The target was a ChrR-like cupin domain-containing protein from Streptomyces.

Target sequence: MSKPEREFRLPDGPWTAPAGAVPGVSEQVLAEDPANGSRTVLVRWAPGTDTSAQGVSRHGFWEEVYLLEGGLHDLSLGTAFTAGMYACRPPGMPHGPWTSEDGVTMLVLTYPSAPAVGPPPPAGGGPS

Starting minibinder sequence: SLDELADEARAAMMALYERKGATNEEKNEIFDELFDAAEEQGDRDAYARFIRLEMRVPARFLI

The predicted pose of the binder on its target:
């Protein structure tokens, strides 16, 4: 019912293009909880990746992103973001669309707002 | 029911992901319809299944 136990190792799994991805997008799933779909993923965009035709994105789960290499330009905010920066997005937060002139590699964590199976709290009902 | 809406939304999402040129606006509309229904009905199991599908969207839709 959780992500697997994992000690330090090189992320040597395959890079795959997600279904329907823009050309140049690939990912490598590092850990996944199959019960609720939580994932820790390395995501790579090739230089020149452009999601402007996609418009602004929203989704019903939390997303945390750490930029490892390269950068993004946020077309809604008109601001560039680079390696070393971090974003934490609650459910429903609008973001993007983006361009990435030089490409970007990022660590992405996504998880639901509440687990599919509640924690076992002693008396007070489920935490939020 | 919410299960039926979630199955319809899953099918619509899968079709959307296969179509070249699909947009976040189109995805957001599918999500918004199901999200509103889930809030009204409180059916956590159907909602969780939909969220798992949404969490596997192509990276261009997530970032």
């Amino acid at each position: 019912m959780s992500k697997p136990e994992r000690e330090f190792r090189l992320p040597d799994g395959p890079w795959t293009a997600p279904a329907g991805a823009v050309p140049g997008v690939s990912e490598q799933v590092l850990a996944e909880d199959p019960a609720n779909g939580s994932r820790t993923v390395l995501v790579r965009w090739a230089p020149g990746t452009d999601t402007s035709a996609q418009g602004v994105s929203r989704h019903g789960f939390w997303e945390e992103v750490y930029l490892l290499e390269g950068g993004l330009h946020d077309l809604s905010l008109g601001t560039a973001f680079t390696a070393g920066m971090y974003a934490c997005r609650p459910p429903g937060m609008p973001h993007g669309p983006w361009t990435s002139e030089d490409g970007v590699t990022m660590l992405v964590l996504t998880y639901p707002s509440a687990p599919a199976v509640g924690p076992p709290p002693p008396a007070g009902g489920g935490p939020s | 029911s919410l299960d039926e809406l979630a199955d319809e939304a899953r099918a619509a999402m899968m079709a959307l992901y296969e179509r070249k040129g699909a947009t976040n606006e189109e995805k957001n509309e599918i999500f918004d319809e199901l999200f509103d229904a889930a809030e009204e009905q409180g059916d956590r199991d159907a909602y969780a299944r939909f969220i798992r599908l949404e969490m596997r969207v192509p990276a261009r839709f997530l970032i």

All structures and outcomes here were predicted by a model, and none was measured.

## Trial 1: N28W/M55I/F61T

The swaps replaced the binder's Asn28 in helix 2, Met55 in helix 3 and Phe61 in the C-terminal tail. The starting design served as the reference, meaning the best design so far, and could not be placed reliably on the target, so these residues had no known partners. N28W/M55I/F61T: a worse binder, by prediction. The variant had no dependable placement either, leaving no contacts to explain the result, and the swaps were dropped.

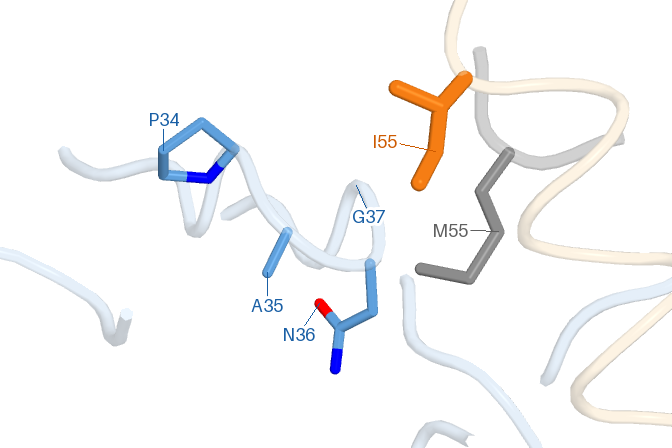
M55I near target Pro34, Ala35, Asn36 and Gly37, with the old binder laid onto the new pose; in close-ups the old side chain is gray, the new one orange and target residues blue. Each close-up shows one of several predicted models, with close polar atoms joined by dashes; the discussion ignores those that don't recur across predictions.

## Trial 2: A22S/E54Y/M55Q

Binder Ala22, in the loop between helices 1 and 2, gained a hydroxyl, while Glu54 and Met55 in helix 3 became an aromatic and an amide. None had assignable contacts. Carrying A22S/E54Y/M55Q, the binder was predicted to attach to the target less firmly. Its position remained uncertain, and the reference stood.

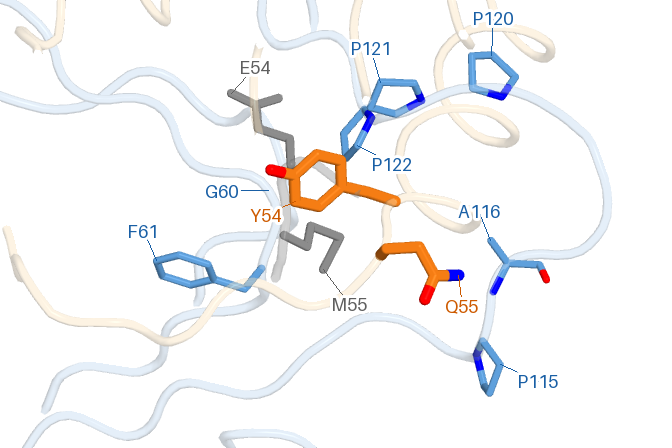
M55Q and E54Y with target Gly60, Phe61, Pro115 and Pro120, the old binder overlaid on the new pose.

## Trial 3: N28E/E54Y/M55Y

This trial put a negative charge in place of binder Asn28 and adjacent tyrosines in place of Glu54 and Met55. Given N28E/E54Y/M55Y, the variant was expected to fall short of the reference in binding the target. Tyrosine can bury a broad surface while offering a hydrogen bond, but no trustworthy interface emerged here.

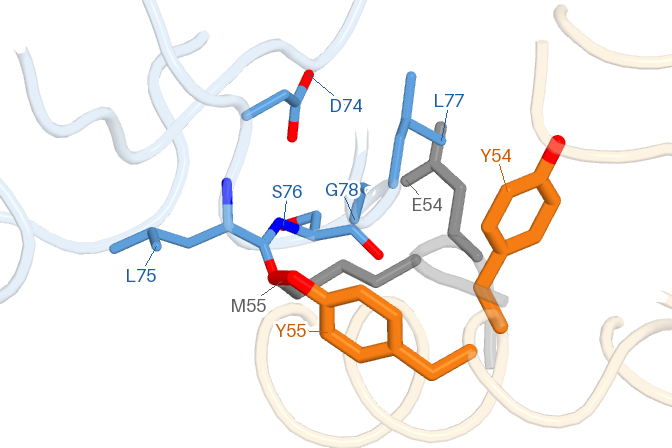
M55Y and E54Y beside target Asp74 through Gly78, with the old binder superimposed on the new pose.

## Trial 4: T23S/M55Y

Binder Thr23, just before helix 2, lost a methyl group, and the flexible Met55 gave way to a stiffer aromatic side chain. T23S/M55Y: a weaker binder in the model. The docking was again unresolved. Tyr55 had now appeared in two losing variants, though never alone, so its own effect was unknown.

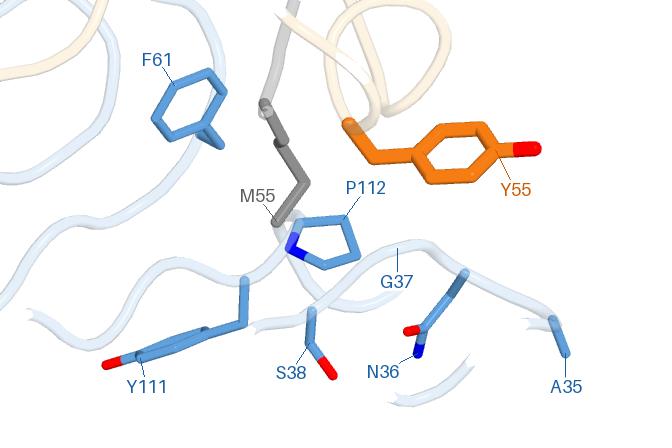
M55Y among target Asn36, Gly37, Phe61, Tyr111 and Pro112.

## Trial 5: D32N/P58I/L62R

The swaps neutralized binder Asp32 in helix 2, replaced Pro58 at the end of helix 3 and put a positive charge in place of the tail's hydrophobic Leu62. With D32N/P58I/L62R, the binder was expected to hold the target less firmly. Without a credible pose, the changes in charge could not be told apart from the loss of proline's backbone constraint.

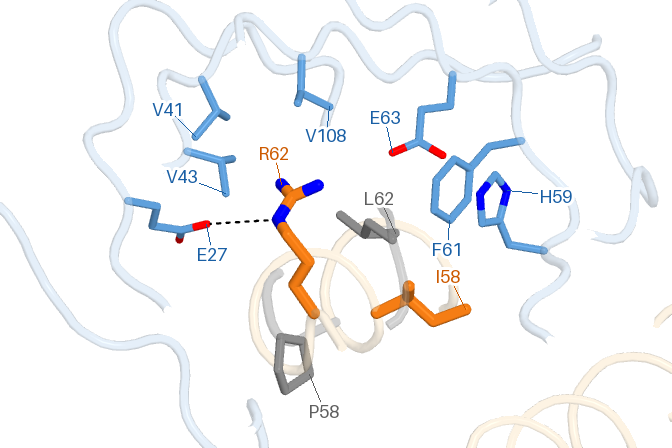
L62R and P58I with target Glu27, His59, Phe61 and Glu63, the old binder laid onto the new pose.

## Trial 6: T23I/F31Y

Binder Thr23 became a purely hydrophobic residue, and Phe31 in helix 2 gained a hydroxyl. Given T23I/F31Y, the variant was predicted to trail the reference in binding. A threonine just ahead of a helix often caps it, which isoleucine cannot do, but the modelled complex was too uncertain to support any particular explanation.

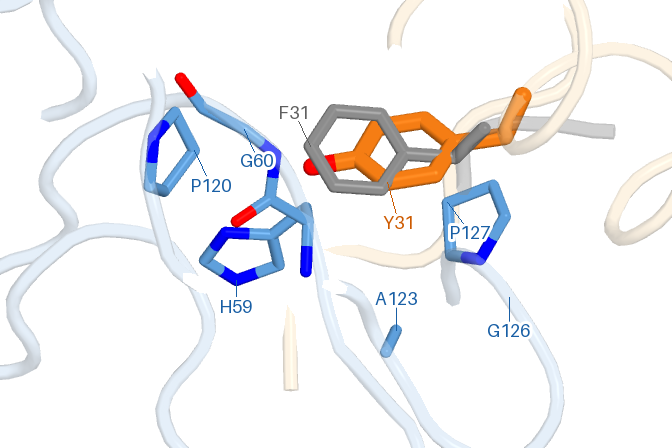
F31Y near target His59, Gly60, Pro120 and Ala123.

## Trial 7: N28L/E54V/I63L

Two polar helix residues of the binder, Asn28 and Glu54, became aliphatic, and the terminal Ile63 was exchanged for its isomer. N28L/E54V/I63L: a poorer binder, as computed. The added hydrophobic surface did not settle the binder onto any one site, and the starting design remained the reference.

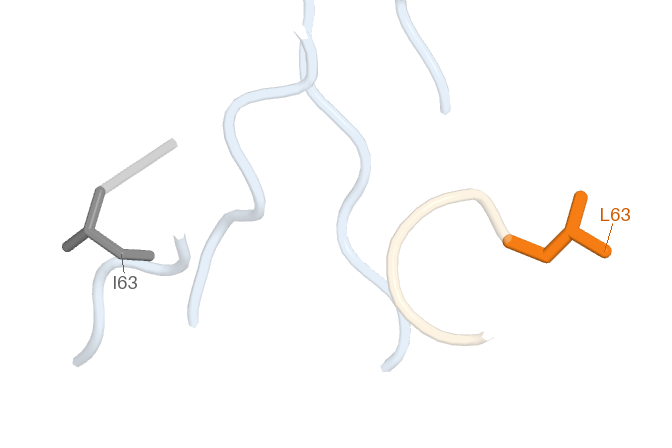
I63L with the old binder overlaid on the new pose and no target residue near enough to draw.

## Trial 8: F31Y/M55F

Tyrosine again replaced binder Phe31, this time with phenylalanine replacing Met55. Carrying F31Y/M55F, the binder was modelled as attaching more weakly. No reliable contacts were available to show why, and neither swap was kept.

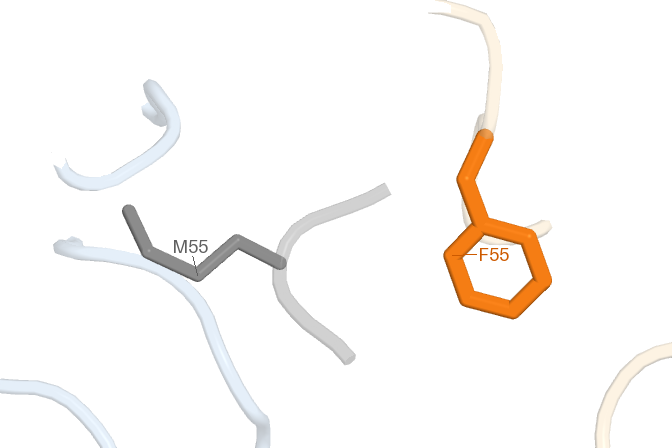
M55F with the old binder superimposed on the new pose and no target residue within drawing range.

## Trial 9: T23S/N24Q/N28E

These swaps clustered around the start of the binder's helix 2, trimming Thr23, lengthening Asn24 by a methylene and making Asn28 acidic. Given T23S/N24Q/N28E, the variant was expected to bind less well than the reference. All three positions stayed polar, and the binder's placement stayed too doubtful to suggest a cause.

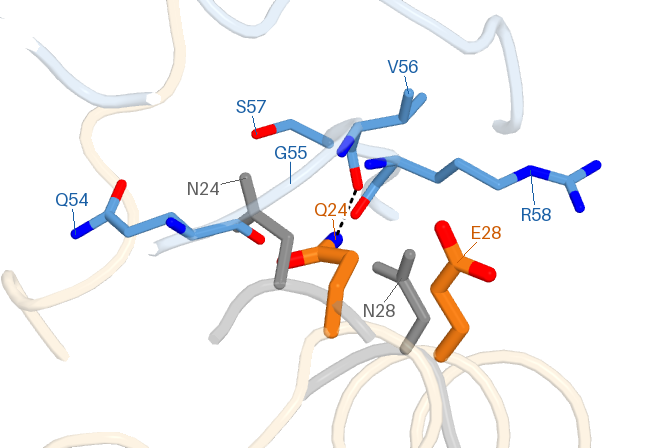
N24Q and N28E alongside target Gln54 through Arg58.

## Trial 10: E54S/L62N

Binder Glu54 and Leu62 both became compact, neutral, polar residues. E54S/L62N: a worse binder, according to the prediction. The pair removed a charge from helix 3 and nonpolar surface from the tail, but with no settled pose it was unclear which mattered.

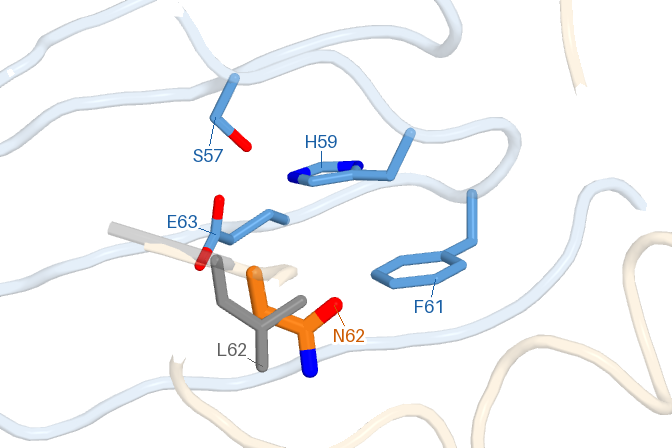
L62N with target Ser57, His59, Phe61 and Glu63.

## Trial 11: D32E/E54L/M55L

The acid at binder Asp32 was lengthened, and leucines replaced Glu54 and Met55. Bearing D32E/E54L/M55L, the binder was predicted to grip the target less firmly. Leucine generally suits a helix, yet this more hydrophobic helix 3 produced no well-defined interface.

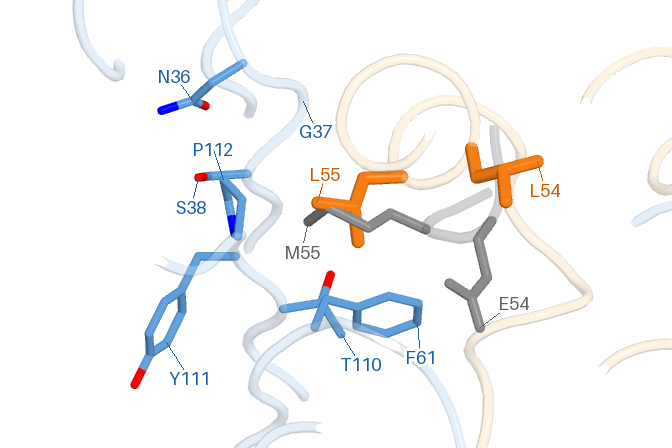
M55L and E54L near target Asn36, Gly37, Phe61, Thr110 and Pro112.

## Trial 12: A22G/E54F/L62A

Binder Ala22 became a flexible glycine, Glu54 an aromatic and Leu62 a small alanine. Given A22G/E54F/L62A, the variant was expected to lag behind the reference in binding. It could not be docked with confidence, so the cause stayed open and the starting sequence was carried forward.

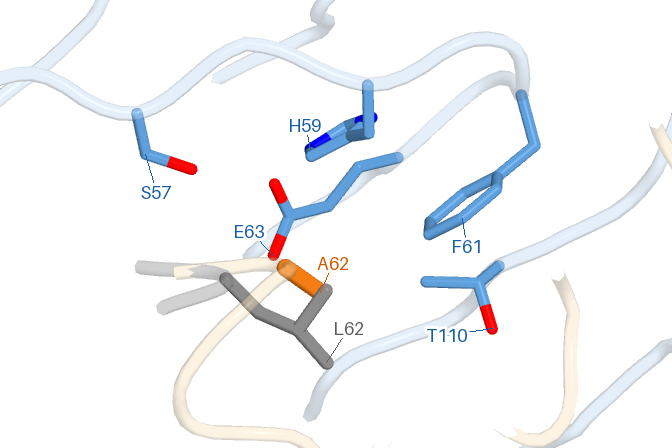
L62A beside target Ser57, His59, Phe61, Glu63 and Thr110.

## Trial 13: N28W/A48E/R60P

Tryptophan replaced binder Asn28, glutamate replaced Ala48 in helix 3, and proline replaced Arg60 in the tail. None of the old residues had established partners. N28W/A48E/R60P: a better binder by prediction, and the new reference.

The complex now had readable contacts. Binder Trp28 lay against target Arg58 and His59, binder Pro60 rested on target Pro18, Gly20 and Ala21, and binder Glu48 only grazed target Pro115. Proline may have stiffened the tail and suited that small, uncharged patch better than a long, positive arginine. No swap was isolated, however, and N28W had also been part of the losing set in trial 1.

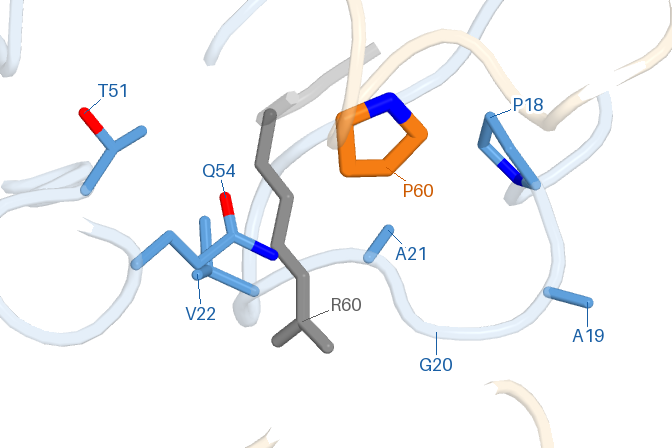
R60P with target Pro18 through Val22, Thr51 and Gln54.

## Trial 14: R10E/W28N

The charge at binder Arg10, a helix 1 residue with no lasting target contact, was reversed. Binder Trp28, which had leaned on target Arg58 and His59, returned to asparagine. Carrying R10E/W28N, the binder was predicted to attach more firmly, and it became the reference.

Binder Glu10 stayed off the interface, while Asn28 still touched target Arg58. Binder Asp32 gained a salt bridge to that arginine, and binder Phe35 lost its contact with target Gly60. The smaller residue at position 28 plausibly let the arginine pair with the aspartate one helical turn away, although an indirect effect of R10E could not be excluded. Tryptophan was evidently not needed to keep the pose.

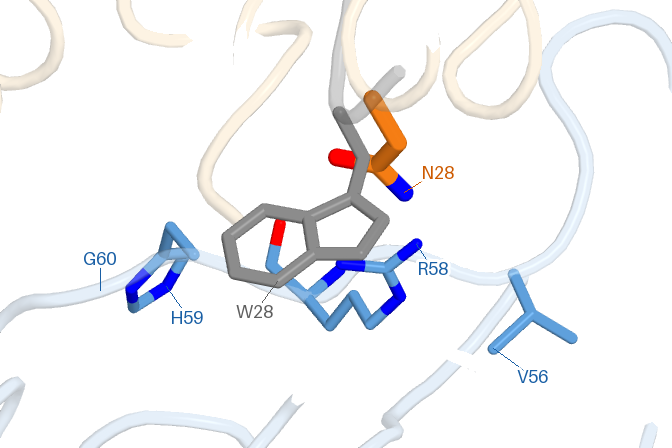
W28N near target Val56, Arg58, His59 and Gly60.

## Trial 15: K27D/D32M/L62T

In helix 2, binder Lys27 had hydrogen-bonded to the backbone of target Arg58, and binder Asp32 had formed the salt bridge with its side chain. Binder Leu62 had nestled against target His59 and Phe61, with backbone hydrogen bonds to target His59 and His95. Given K27D/D32M/L62T, the variant was expected to fall far short of the reference in binding.

Neither Asp27 nor Met32 of the binder held a steady contact. Binder Thr62 still touched target His59 and bonded to His95, but lost the contact with target Phe61 and the hydrogen bond to His59. Binder Pro60 picked up target Val25. The large drop probably reflected weaker polar anchoring at target Arg58 together with reduced hydrophobic cover from the tail, in unknown shares.

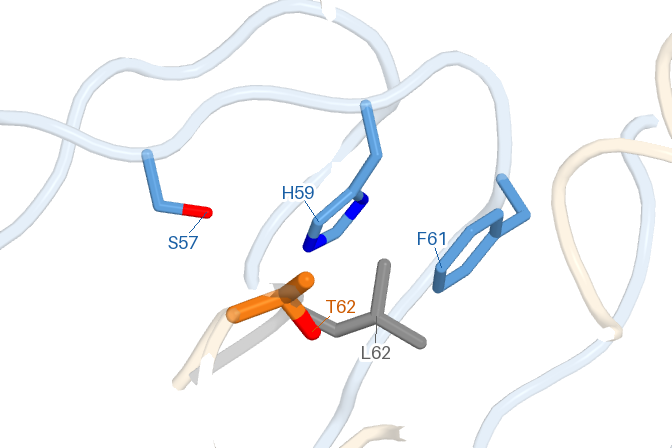
L62T with target Ser57, His59 and Phe61.

## Trial 16: R52S/P60E

Serine replaced binder Arg52 in helix 3, which had rested against target Asn36. Glutamate replaced binder Pro60, which had touched target Pro18 and Ala21. R52S/P60E: essentially no change in predicted binding, and the reference was retained.

Binder Ser52 stayed against target Asn36 and added a hydrogen bond to its backbone. Binder Glu60 contacted target Ala21 and Val25 and hydrogen-bonded to target Gln54 and the Val22 backbone. New backbone hydrogen bonds linked binder Tyr17 to target Gly20, and binder Met55 and Val57 to target Arg39. Meanwhile, binder Pro58 parted from target Ala19, and binder Ile63 from target Val43. The polar gains may have merely offset the lost packing, since exposed hydrogen bonds compete with water. Proline was thus not the only workable residue at position 60.

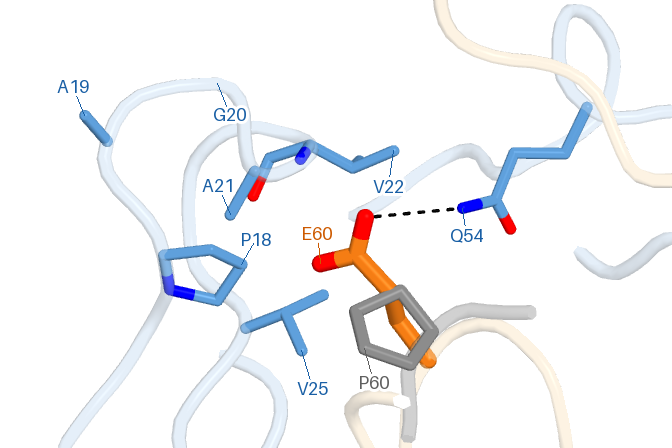
P60E among target Pro18 through Val22, Val25 and Gln54.

## Trial 17: N28E/L62R

Charges were placed at binder Asn28, which had touched target Arg58, and at binder Leu62, whose side chain had covered target His59 and Phe61. Carrying N28E/L62R, the binder was expected to attach less firmly, and the swaps were discarded.

Binder Glu28 lay against target Arg58 and hydrogen-bonded to its backbone, but the salt bridge from binder Asp32 disappeared. Binder Arg62 paired with target Glu27, touched target Phe61 and made backbone hydrogen bonds to target Ser57, His59 and His95. It also sat close to the like charge of target Arg39 and no longer packed against His59. Elsewhere, binder Arg44 reached target Gly118. The repulsion and the lost Asp32 pairing likely outweighed the additions.

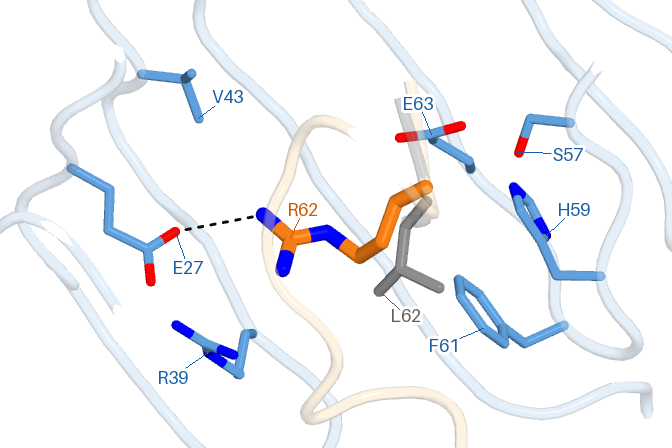
L62R with target Glu27, Arg39, Ser57, His59 and Phe61.

## Trial 18: A15R/P58A/F61S

Binder Ala15 in helix 1 had made no steady target contact. Binder Pro58 had sat against target Pro18 and Ala19, and binder Phe61 had hydrogen-bonded through its backbone to target Ser57. Given A15R/P58A/F61S, the variant was expected to surpass the reference in binding, and it took over that role.

None of the new residues touched the target consistently. Binder Tyr17 gained packing against target Gly20, and binder Ile63 against target Val108. Binder Thr23 lost its contact with target Gln54, and binder Asn24 lost a hydrogen bond to that residue's backbone. These shifts did not clearly explain the gain. Removing a rigid proline and a bulky ring may have let the tail seat its last residue better, but no single swap could be credited.

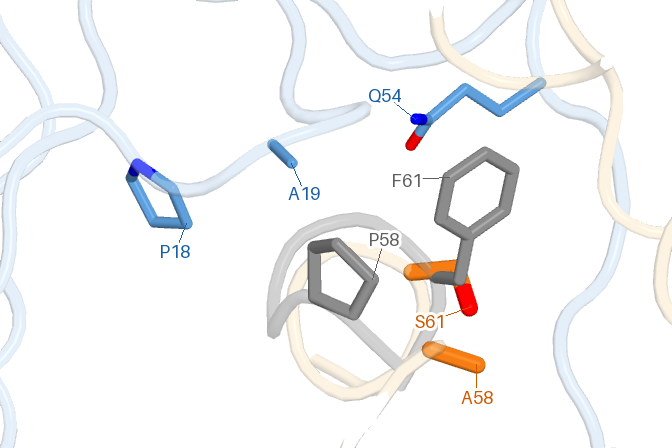
F61S and P58A near target Pro18, Ala19 and Gln54.

## Trial 19: N24E/N28E

Two helix 2 asparagines became glutamates. Binder Asn24 had lain along target Gln54, Val56 and Ser57, with hydrogen bonds to the backbones of target Gln54 and Gly55, while binder Asn28 had touched target Arg58. N24E/N28E: a far worse binder in the prediction, so the reference stood.

Binder Glu24 kept the packing and the backbone bond to target Gln54, but bonded to target Ser57 instead of Gly55. Binder Glu28 stayed against target Arg58, adding a salt bridge and a hydrogen bond to its backbone. However, binder Lys27 and Asp32 both lost their bonds to that arginine, and binder Leu62 lost its backbone bond to target His95. As in trial 17, Glu28 seemed to disrupt the existing arrangement around the arginine, although it was never tested alone.

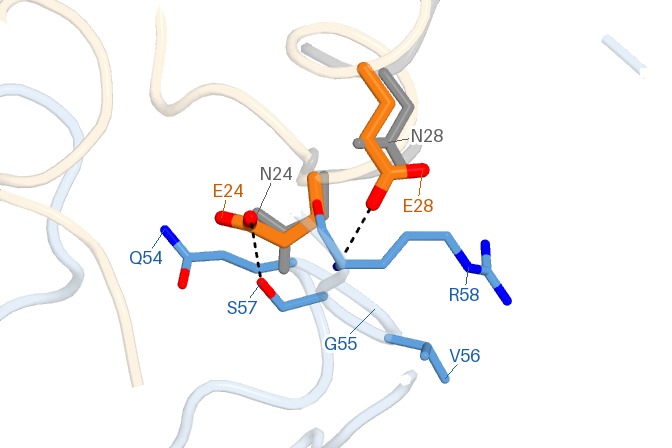
N24E and N28E alongside target Gln54 through Arg58.

## The final design

The best design overall came from trial 18 and differed from the start by R10E/A15R/A48E/P58A/R60P/F61S. It was predicted to bind far better than the start, with a confidently modelled interface.

Final sequence: SLDELADEAEAAMMRLYERKGATNEEKNEIFDELFDAAEEQGDRDAYERFIRLEMRVAAPSLI

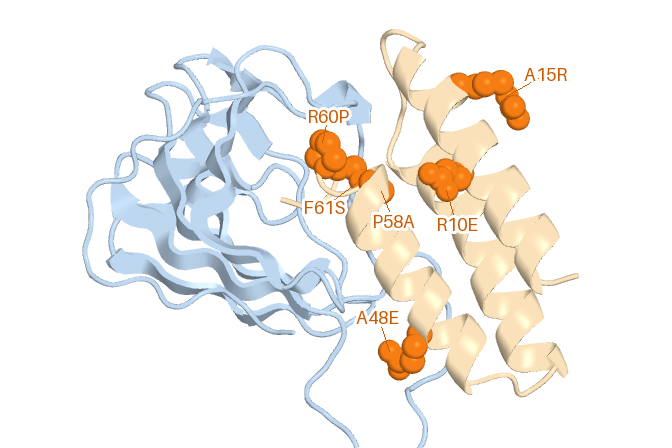
The whole final complex, with the target pale blue, the binder pale orange and side chains that differ from the start shown as orange spheres.

## What the predictions favored

Along target Gln54 to Arg58, the predictions favored a polar face on binder helix 2: short, neutral amides at Asn24 and Asn28, a hydrogen-bond donor at Lys27, and an acid at Asp32 to pair with target Arg58.

Elsewhere they mainly favored packing. In binder helix 3, aliphatic Ile51, flexible Met55 and Glu54 gathered around target Phe61. The methionine also reached target Gly37 and Thr110 to Pro112, and the glutamate bonded to the backbone of target Gly60. The best design's tail ended in two aliphatic residues, with Leu62 on target His59 and Phe61, and Ile63 among target Val43, Trp45, Met106 and Val108. Their backbones bonded to target His95 and Trp98, respectively. Binder Tyr17, Arg44, Arg52 and Pro60 added contacts with target loops, and positions 52 and 60 tolerated serine and glutamate together. Small residues at binder positions 58 and 61 were favored as part of a set with Arg15.

Nearly all the contact residues were already in the starting sequence, so the predictions favored preserving them while adjusting other positions. The changes to avoid were glutamate at binder position 28, loss of the Asp32 salt bridge, and replacement of Glu54, Met55 or Leu62, including a positive charge at position 62 near target Arg39. Each was seen only alongside other swaps, but always with weaker predicted binding.